# Minibinder design against an aromatic-ring-hydroxylating dioxygenase beta subunit

The target was the aromatic-ring-hydroxylating dioxygenase beta subunit from Actinomycetes.

Target sequence: MDGSLVTGIHQLYARQSHLIDGGHADAWARTFTPDGEFHSPTYPAPVVGRDRLRAFAEDFAHAAREAGEVRRHVVTNLFVESADTTQAQVSAYLQVIGTRVTGDTAILRFTTVSDRLVRDGQDWRIARRDVRRDDTA

Starting binder sequence: GLREKIRELEKALAELKKAMEKKDKGKVEKYKEKILELLSEIEKMIDGKMTKEEKKEFKEIIQNLVVIIDNGWREEYDLEVYRLRKLLRKIEKK

Predicted complex (target, then binder):
């Protein structure tokens, strides 16, 4: 596995977190392919396509603002299971950590993600993200 | 009217959030039931103003809220409540 491929994938994940946390919803949606899919046990139906992904990220930012809480996506344990010049399969831990203006910090969500990536020129994009939660009822 | 029901809904949504943060299962269930009742009443009031797509979104939000509340997912709760507020504001403007 080429180390430059792995480094490019790590940059995608880091940039993605900064984009959604910074309120750059359209840029965040573009970290997915045009028909990219976001599957989560939270929602009966997946979020599909950049328009709906952008709306999701916009709503995330507004909800955090209304809650008076800084929310950050923290990706760890990023494991590139396989990668070639066109596709990759990635596993990671993903936490959403919230800090209130009062100074309290809490882990709001702890998930694992299983992502199928495709390469678009020099850019890696997520074609399908599957989220799993440890605290599913 | 509609504005009064939305005000009642907002109060119940805020109380449910407090109950979830305190992990008060009794109050969570009480306000969950109240919220679902209010949403059913509001749905009847706005049915004639909603497009097919808006009706689908409204039902989806209710379905999501039930799952979120049952699991105590505070962050997703804020997100789904924001989606609900946004939809209701859009319909009120019609």
């Amino acid at each position: 596995m080429d180390g430059s491929l792995v480094t490019g994938i790590h940059q995608l994940y880091a940039r993605q977190s900064h984009l959604i946390d910074g309120g750059h919803a359209d840029a965040w949606a573009r970290t997915f392919t045009p028909d990219g899919e976001f599957h989560s046990p939270t929602y009966p139906a997946p979020v599909v396509g950049r328009d709906r992904l952008r709306a999701f990220a916009e709503d995330f930012a507004h909800a955090a603002r209304e809650a008076g809480e800084v929310r950050r996506h923290v990706v760890t344990n990023l494991f590139v299971e396989s990668a070639d010049t066109t596709q990759a399969q990635v596993s990671a831990y993903l936490q959403v950590i919230g800090t209130r203006v009062t100074g309290d910090t809490a882990i709001l969500r702890f998930t694992t993600v299983s992502d199928r990536l495709v390469r678009d020129g020099q850019d890696w994009r997520i074609a399908r993200r599957d989220v799993r939660r440890d605290d599913t009822a | 009217g509609l504005r009064e029901k939305i005000r009642e809904l907002e109060k119940a949504l805020a109380e449910l959030k407090k109950a979830m943060e305190k992990k008060d299962k009794g109050k969570v269930e009480k306000y969950k039931e109240k919220i679902l009742e209010l949403l059913s009443e509001i749905e009847k009031m706005i049915d004639g103003k909603m497009t097919k797509e808006e009706k689908k979104e409204f039902k989806e939000i209710i379905q999501n809220l039930v799952v979120i509340i049952d699991n105590g997912w505070r962050e997703e709760y804020d997100l789904e409540v924001y989606r609900l507020r946004k939809l209701l504001r859009k319909i009120e403007k019609k």

Nothing here was measured; all structures and outcomes are computed predictions.

## The target's arginines and nearby rim

Round 1 changed the binder's E to I at position 75, E to Y at 76 and Y to T at 82. E75 had formed a salt bridge with target R109, E76 had bridged to target R109 and R133, and Y82 had lain along the target helix from D59 to E66. Together these mutations greatly impaired predicted binding relative to the starting design, which stayed the baseline. No reliable complex emerged, possibly because charge pairing and aromatic packing were removed at once.

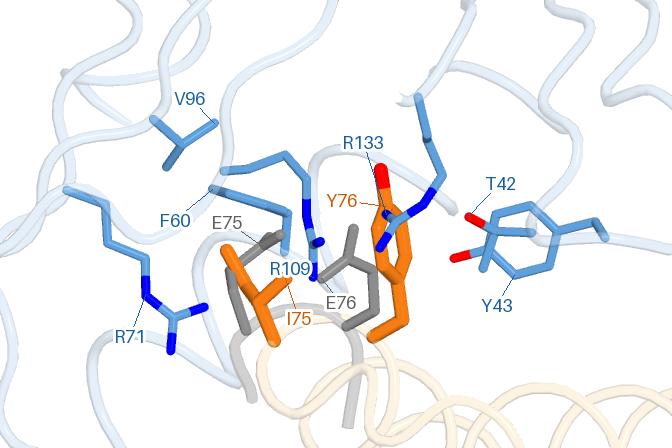
E to I at 75 and E to Y at 76, with old side chains gray, new ones orange, and target residues including R109 and R133 blue. Each close-up shows one of several predicted models, with close polar atoms joined by dashes; the text goes by what most predictions agree on, which may be fewer bonds.

Round 2 changed I to Q at position 68, N to K at 71 and R to D at 74. On the target, I68 had touched T42, N71 had hydrogen-bonded to the A137 backbone, and R74 had paired with E69. With these introduced, the computed verdict was severe impairment. The binder could not be placed with confidence, so no contacts pointed to a cause.

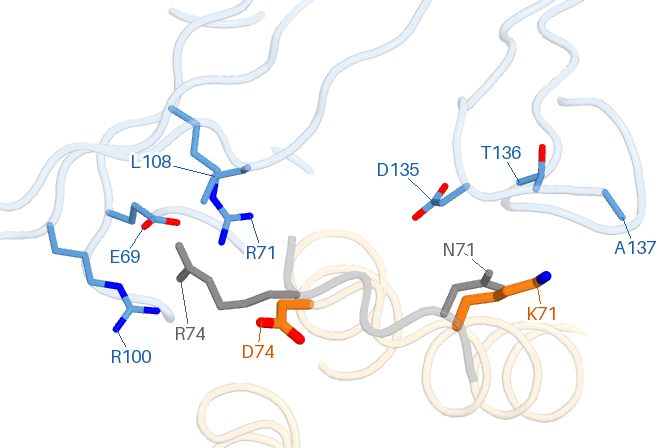
N to K at 71 and R to D at 74, near target E69, R100 and A137.

Round 3 changed R to K at both positions 85 and 89. R85 had formed a salt bridge with target E66, which R89 only grazed. Compared with the baseline, the pair produced about equivalent predicted binding and was not kept. Neither lysine held a lasting contact, suggesting that this bridge was dispensable.

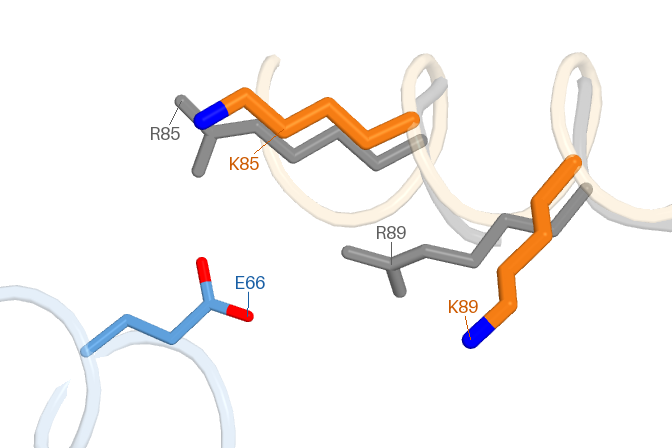
R to K at 85 and 89, beside target E66.

Round 4 changed E to K at position 29, N to T at 71 and W to Y at 73. E29 had made no stable target contact, N71 had touched target T136 and A137, and the loop residue W73 had rested against target T42, R133 and D135. The set improved predicted binding and became the baseline. K29 stayed free, T71 brushed target R133 and D135, and Y73 lay against target R109 and R133. Binder E76 also gained a hydrogen bond to target T42, and binder L79 reached target F60. A smaller ring may have let helix 4 settle better, though no mutation was tested alone.

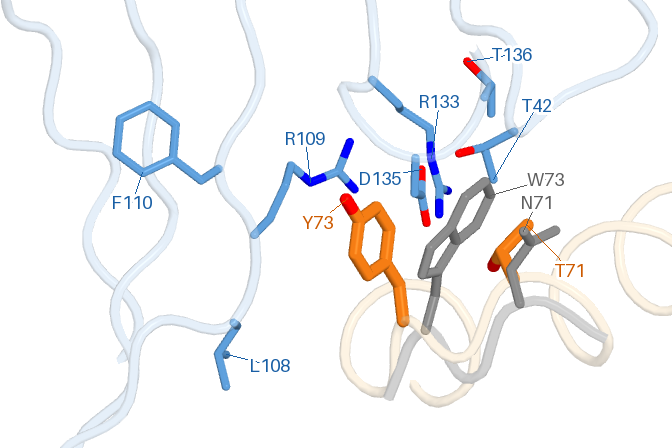
W to Y at 73 and N to T at 71, near target R109, R133 and D135.

## The binder's acidic residues and the loop before helix 4

Round 5 changed E to D at position 21, E to R at 80 and R to K at 85. E21 had paired with target R100, E80 had skimmed target Y43, and R85 had paired with target E66. The modelled verdict was a large impairment. D21 kept its bridge, K85 had none, and R80 leaned on target Y43, while binder L79 left target D59. Since K85 had been tolerated earlier, the shorter acid or the charge reversal seemed likelier causes.

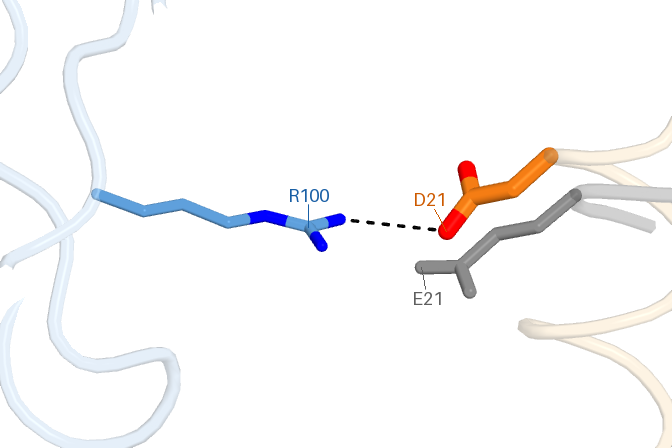
E to D at 21, beside target R100.

Round 6 changed E to G at position 21, Q to M at 63 and E to D at 75. On the target, E21 had bridged to R100, Q63 had grazed P44, and E75 had touched R71 and L108 while pairing with R109. Predicted binding roughly matched the baseline, which was retained. G21 lost the bridge, M63 rested on target P44, and D75 kept the glutamate's partners and added target F60. A shorter acid appeared acceptable at 75, although gains and losses may have cancelled.

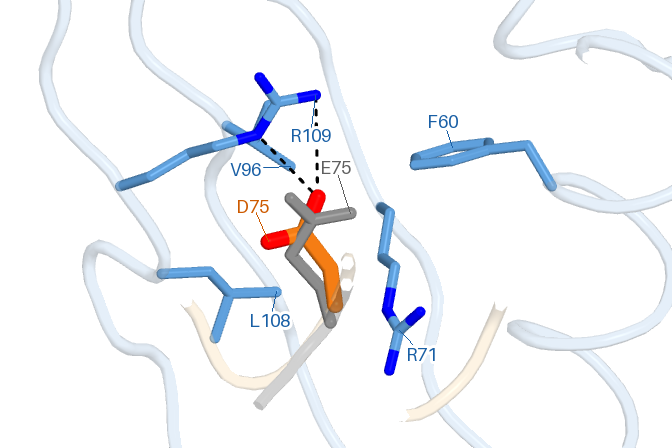
E to D at 75, among target F60, R71, L108 and R109.

Round 7 changed Q to H at position 63, Y to L at 73 and D to W at 78. Q63 had brushed target P44, Y73 had lain against target R109 and R133, and D78 had formed a salt bridge with target R71. These mutations sharply impaired predicted binding. No dependable binding arrangement was found, perhaps because leucine lacks a flat face for arginines and bulky tryptophan cannot replace a charge pair.

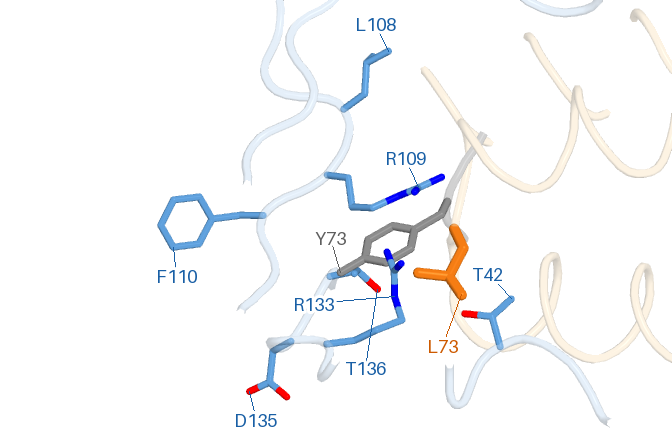
Y to L at 73, near target R109 and R133.

Round 8 changed E to R at position 60, E to Q at 76 and D to E at 78. All three acids had paired with target arginines: E60 with R52, E76 with R109 and R133, and D78 with R71. Once these changes were made, the predicted verdict was heavy impairment. R60 faced a like charge, and Q76 kept its hydrogen bond to target T42 but lost both bridges. E78 kept its bridge but approached the acidic target E69. Poorer charge matching was the likely reason.

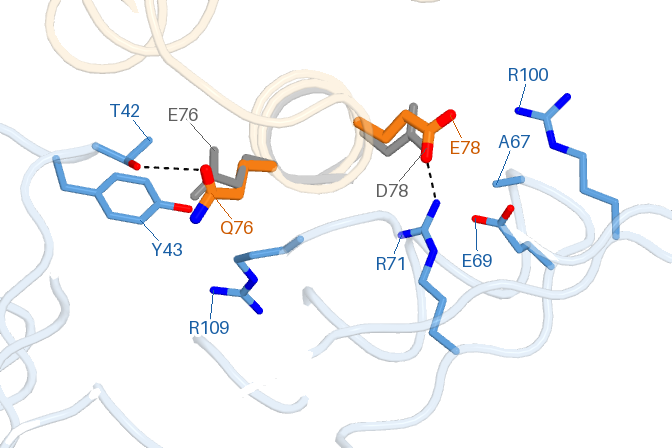
E to Q at 76 and D to E at 78, near target T42, E69, R71 and R109.

Round 9 changed K to H at position 17 and returned T to N at 71. Both old residues had made only glancing contact, K17 with target A67 and T71 with target R133 and D135. Against the baseline, the pair produced looser predicted binding. H17 held no contact and N71 only grazed target D135. Binder Y73 left target R109 and hydrogen-bonded to R133 and D135, while the helix 4 contacts gained in round 4 disappeared. Threonine may have helped position the loop, but its effect was not isolated.

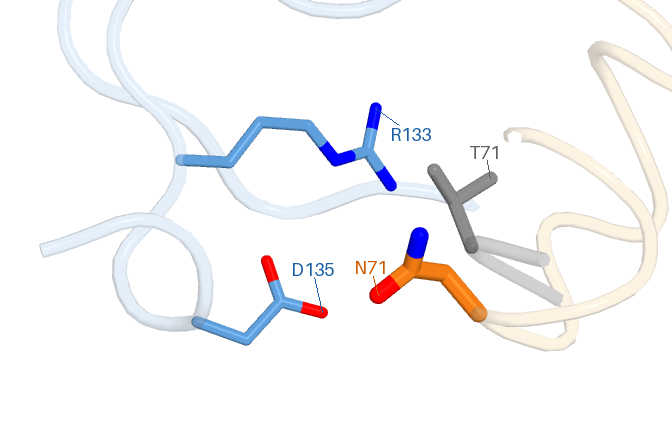
T to N at 71, beside target R133 and D135.

Round 10 changed Q to W at position 63, Y to R at 73 and E to K at 80. Q63 and E80 had lightly touched target P44 and Y43, respectively, and Y73 had lain against target R109 and R133. The mutations were predicted to impair binding severely. The model gave no trustworthy complex; repulsion between the added positive charges and the target's arginines was a plausible cause.

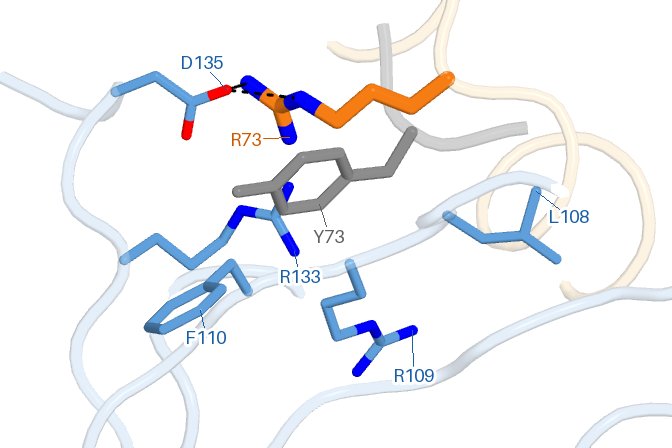
Y to R at 73, near target R109, R133 and D135.

## Helix 4 against the target's strands

Round 11 changed E to Y at position 60 and E to Q at 75. These glutamates had bridged to target R52 and R109, respectively. With both replaced, the computed verdict was impairment. Y60 found no lasting partner, and Q75 sat against target F60 and V96 without a salt bridge. New contacts elsewhere apparently did not repay the lost charge pairs.

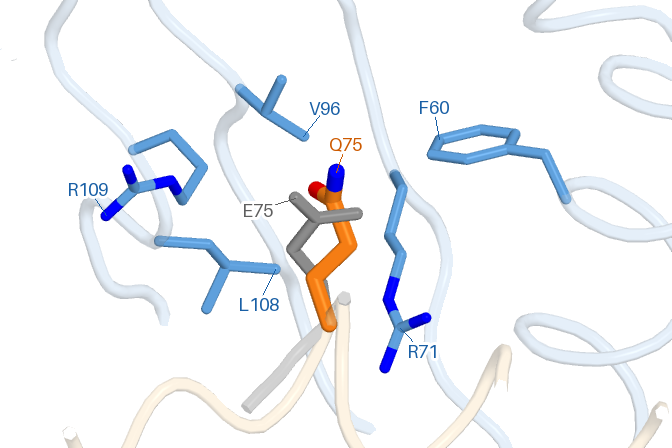
E to Q at 75, among target F60, V96 and R109.

Round 12 changed E to Y at position 75 and E to F at 80. E75 had paired with target R109, and E80 had skimmed target Y43. Relative to the baseline, the aromatics produced much looser modelled binding. Y75 nestled against target F60, V96, L108 and R109, and F80 against Y43. However, the bridge at 75 was gone, and binder E76 lost its hydrogen bond to target T42 and its bridge to R133. The extra bulk may have displaced these polar contacts.

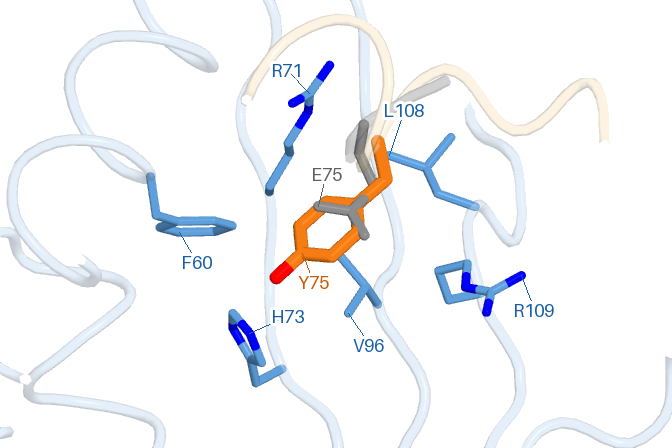
E to Y at 75, among target F60, V96, L108 and R109.

Round 13 changed T to W at position 71 and D to Q at 78. T71 had brushed target R133 and D135, and D78 had paired with target R71. The two mutations strongly impaired predicted binding. W71 made a backbone hydrogen bond to target R133, Q78 offered target R71 only a hydrogen bond, and binder L79 slipped off target F60. Losing the charge at 78 probably contributed, as the large tryptophan may have.

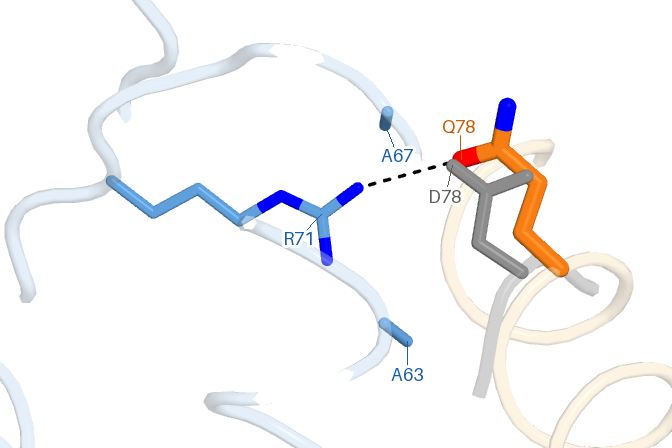
D to Q at 78, near target A63, A67 and R71.

## The target's P41 to P44 loop and the interface edges

Round 14 changed V to R at position 67, D to N at 78 and K to R at 86. On the target, V67 had grazed P41 and T42, D78 had bridged to R71, and K86 to D59. With these in place, the predicted verdict was major impairment. R67 spread over the target loop and hydrogen-bonded to the P41 backbone, and R86 kept its bridge. N78 retained only faint contacts, again suggesting that an amide could not replace this acid.

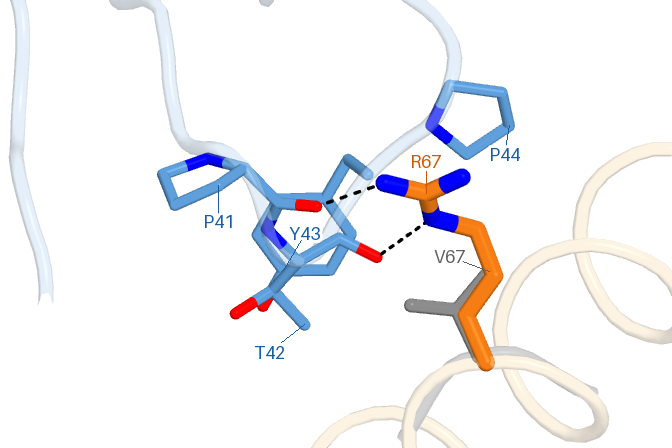
V to R at 67, beside target P41 to P44.

Round 15 changed V to R at position 28 and R to K at 85. V28, in helix 2, had made no stable target contact, while R85 had paired with target E66. Compared with the baseline, this variant produced tighter predicted binding and replaced it. Neither new residue held on to the target, so the contacts did not explain the gain. K85 had brought no evident benefit in earlier combinations, which hinted at an indirect effect of R28.

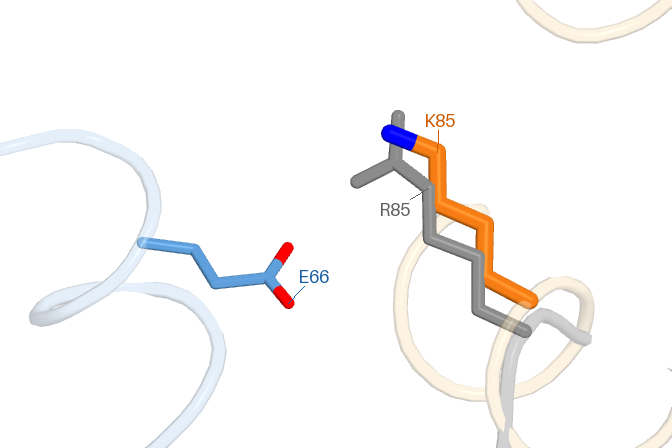
R to K at 85, beside target E66.

Round 16 changed K to A at position 22, Q to E at 63 and N to Q at 64. K22 had lacked a target partner, Q63 had grazed target P44, and N64 had rested on target Y43. The set impaired predicted binding. A22 and E63 held no contacts, and Q64 reached both target Y43 and P44. Binder L79 lost target F60, so the longer amide or new charge may have shifted the binder.

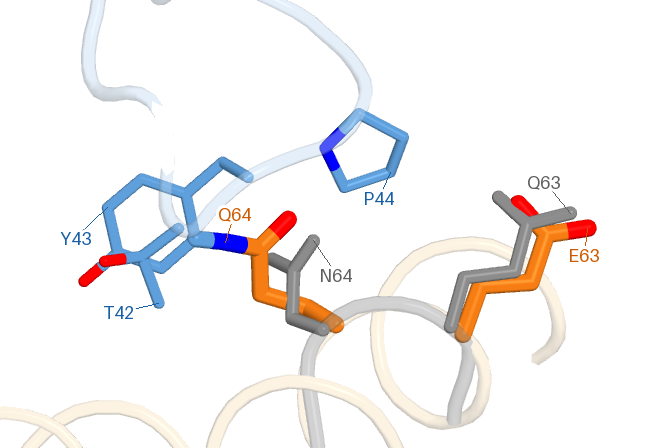
N to Q at 64 and Q to E at 63, near target Y43 and P44.

Round 17 changed N to Q at position 64 and V to K at 67. These helix 3 residues had rested on target Y43 and T42, respectively. With both introduced, the computed verdict was severe impairment. Q64 stayed on target Y43 and K67 hydrogen-bonded to the target P41 backbone, but binder E60, E75 and L79 lost contacts with target R52, R71 and F60, respectively. Longer side chains here may have levered the interface apart.

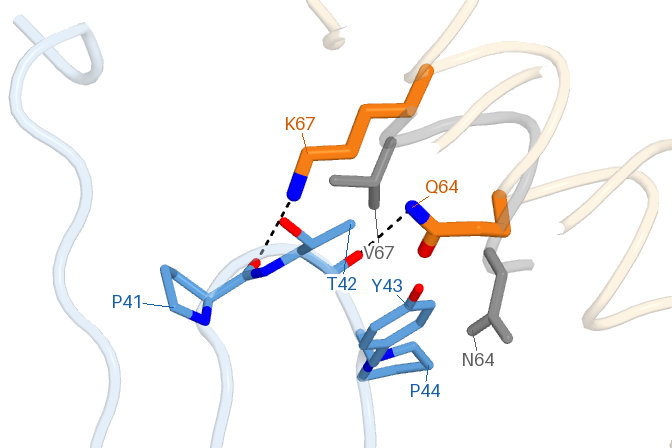
N to Q at 64 and V to K at 67, beside target P41 to P44.

## The whole interface

The best design came from round 15 and was predicted to bind better than the start. It carried V to R at position 28, E to K at 29, N to T at 71, W to Y at 73 and R to K at 85.

Final binder sequence: GLREKIRELEKALAELKKAMEKKDKGKRKKYKEKILELLSEIEKMIDGKMTKEEKKEFKEIIQNLVVIIDTGYREEYDLEVYRLKKLLRKIEKK

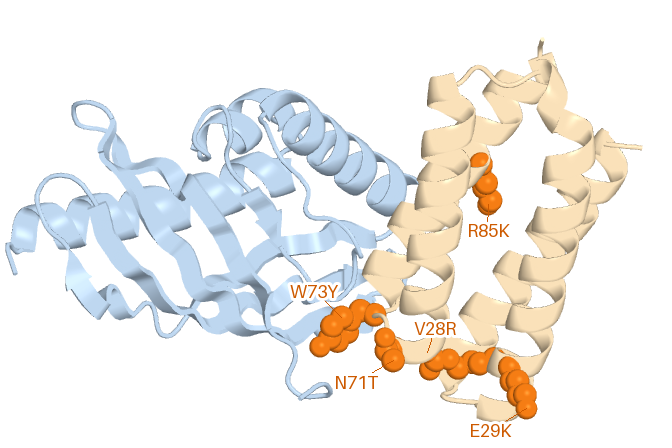
The final complex, with the target pale blue, the binder pale orange and side chains that differ from the start as orange spheres.

The predictions favored binder acids facing the target's arginines: E or D at 75 for R109, E at 76 for R133, D at 78 for R71, and probably E at 60 for R52. They also favored tyrosine at 73 against target R109 and R133, accompanied by threonine at 71. Binder L79 and Y82 covered the target helix from F56 to E66, and many poorer variants lost the contact between L79 and target F60. The compact binder residues N64, V67 and I68 suited the target loop around T42 and Y43, whereas the salt bridge from position 85 appeared unnecessary.

Because mutations always came in groups, these preferences remain inferences. The changes the predictions disfavored were neutral replacements for the central acids, leucine or arginine at 73, positive or aromatic residues at 80, and longer side chains at 64 and 67, even when they added local contacts.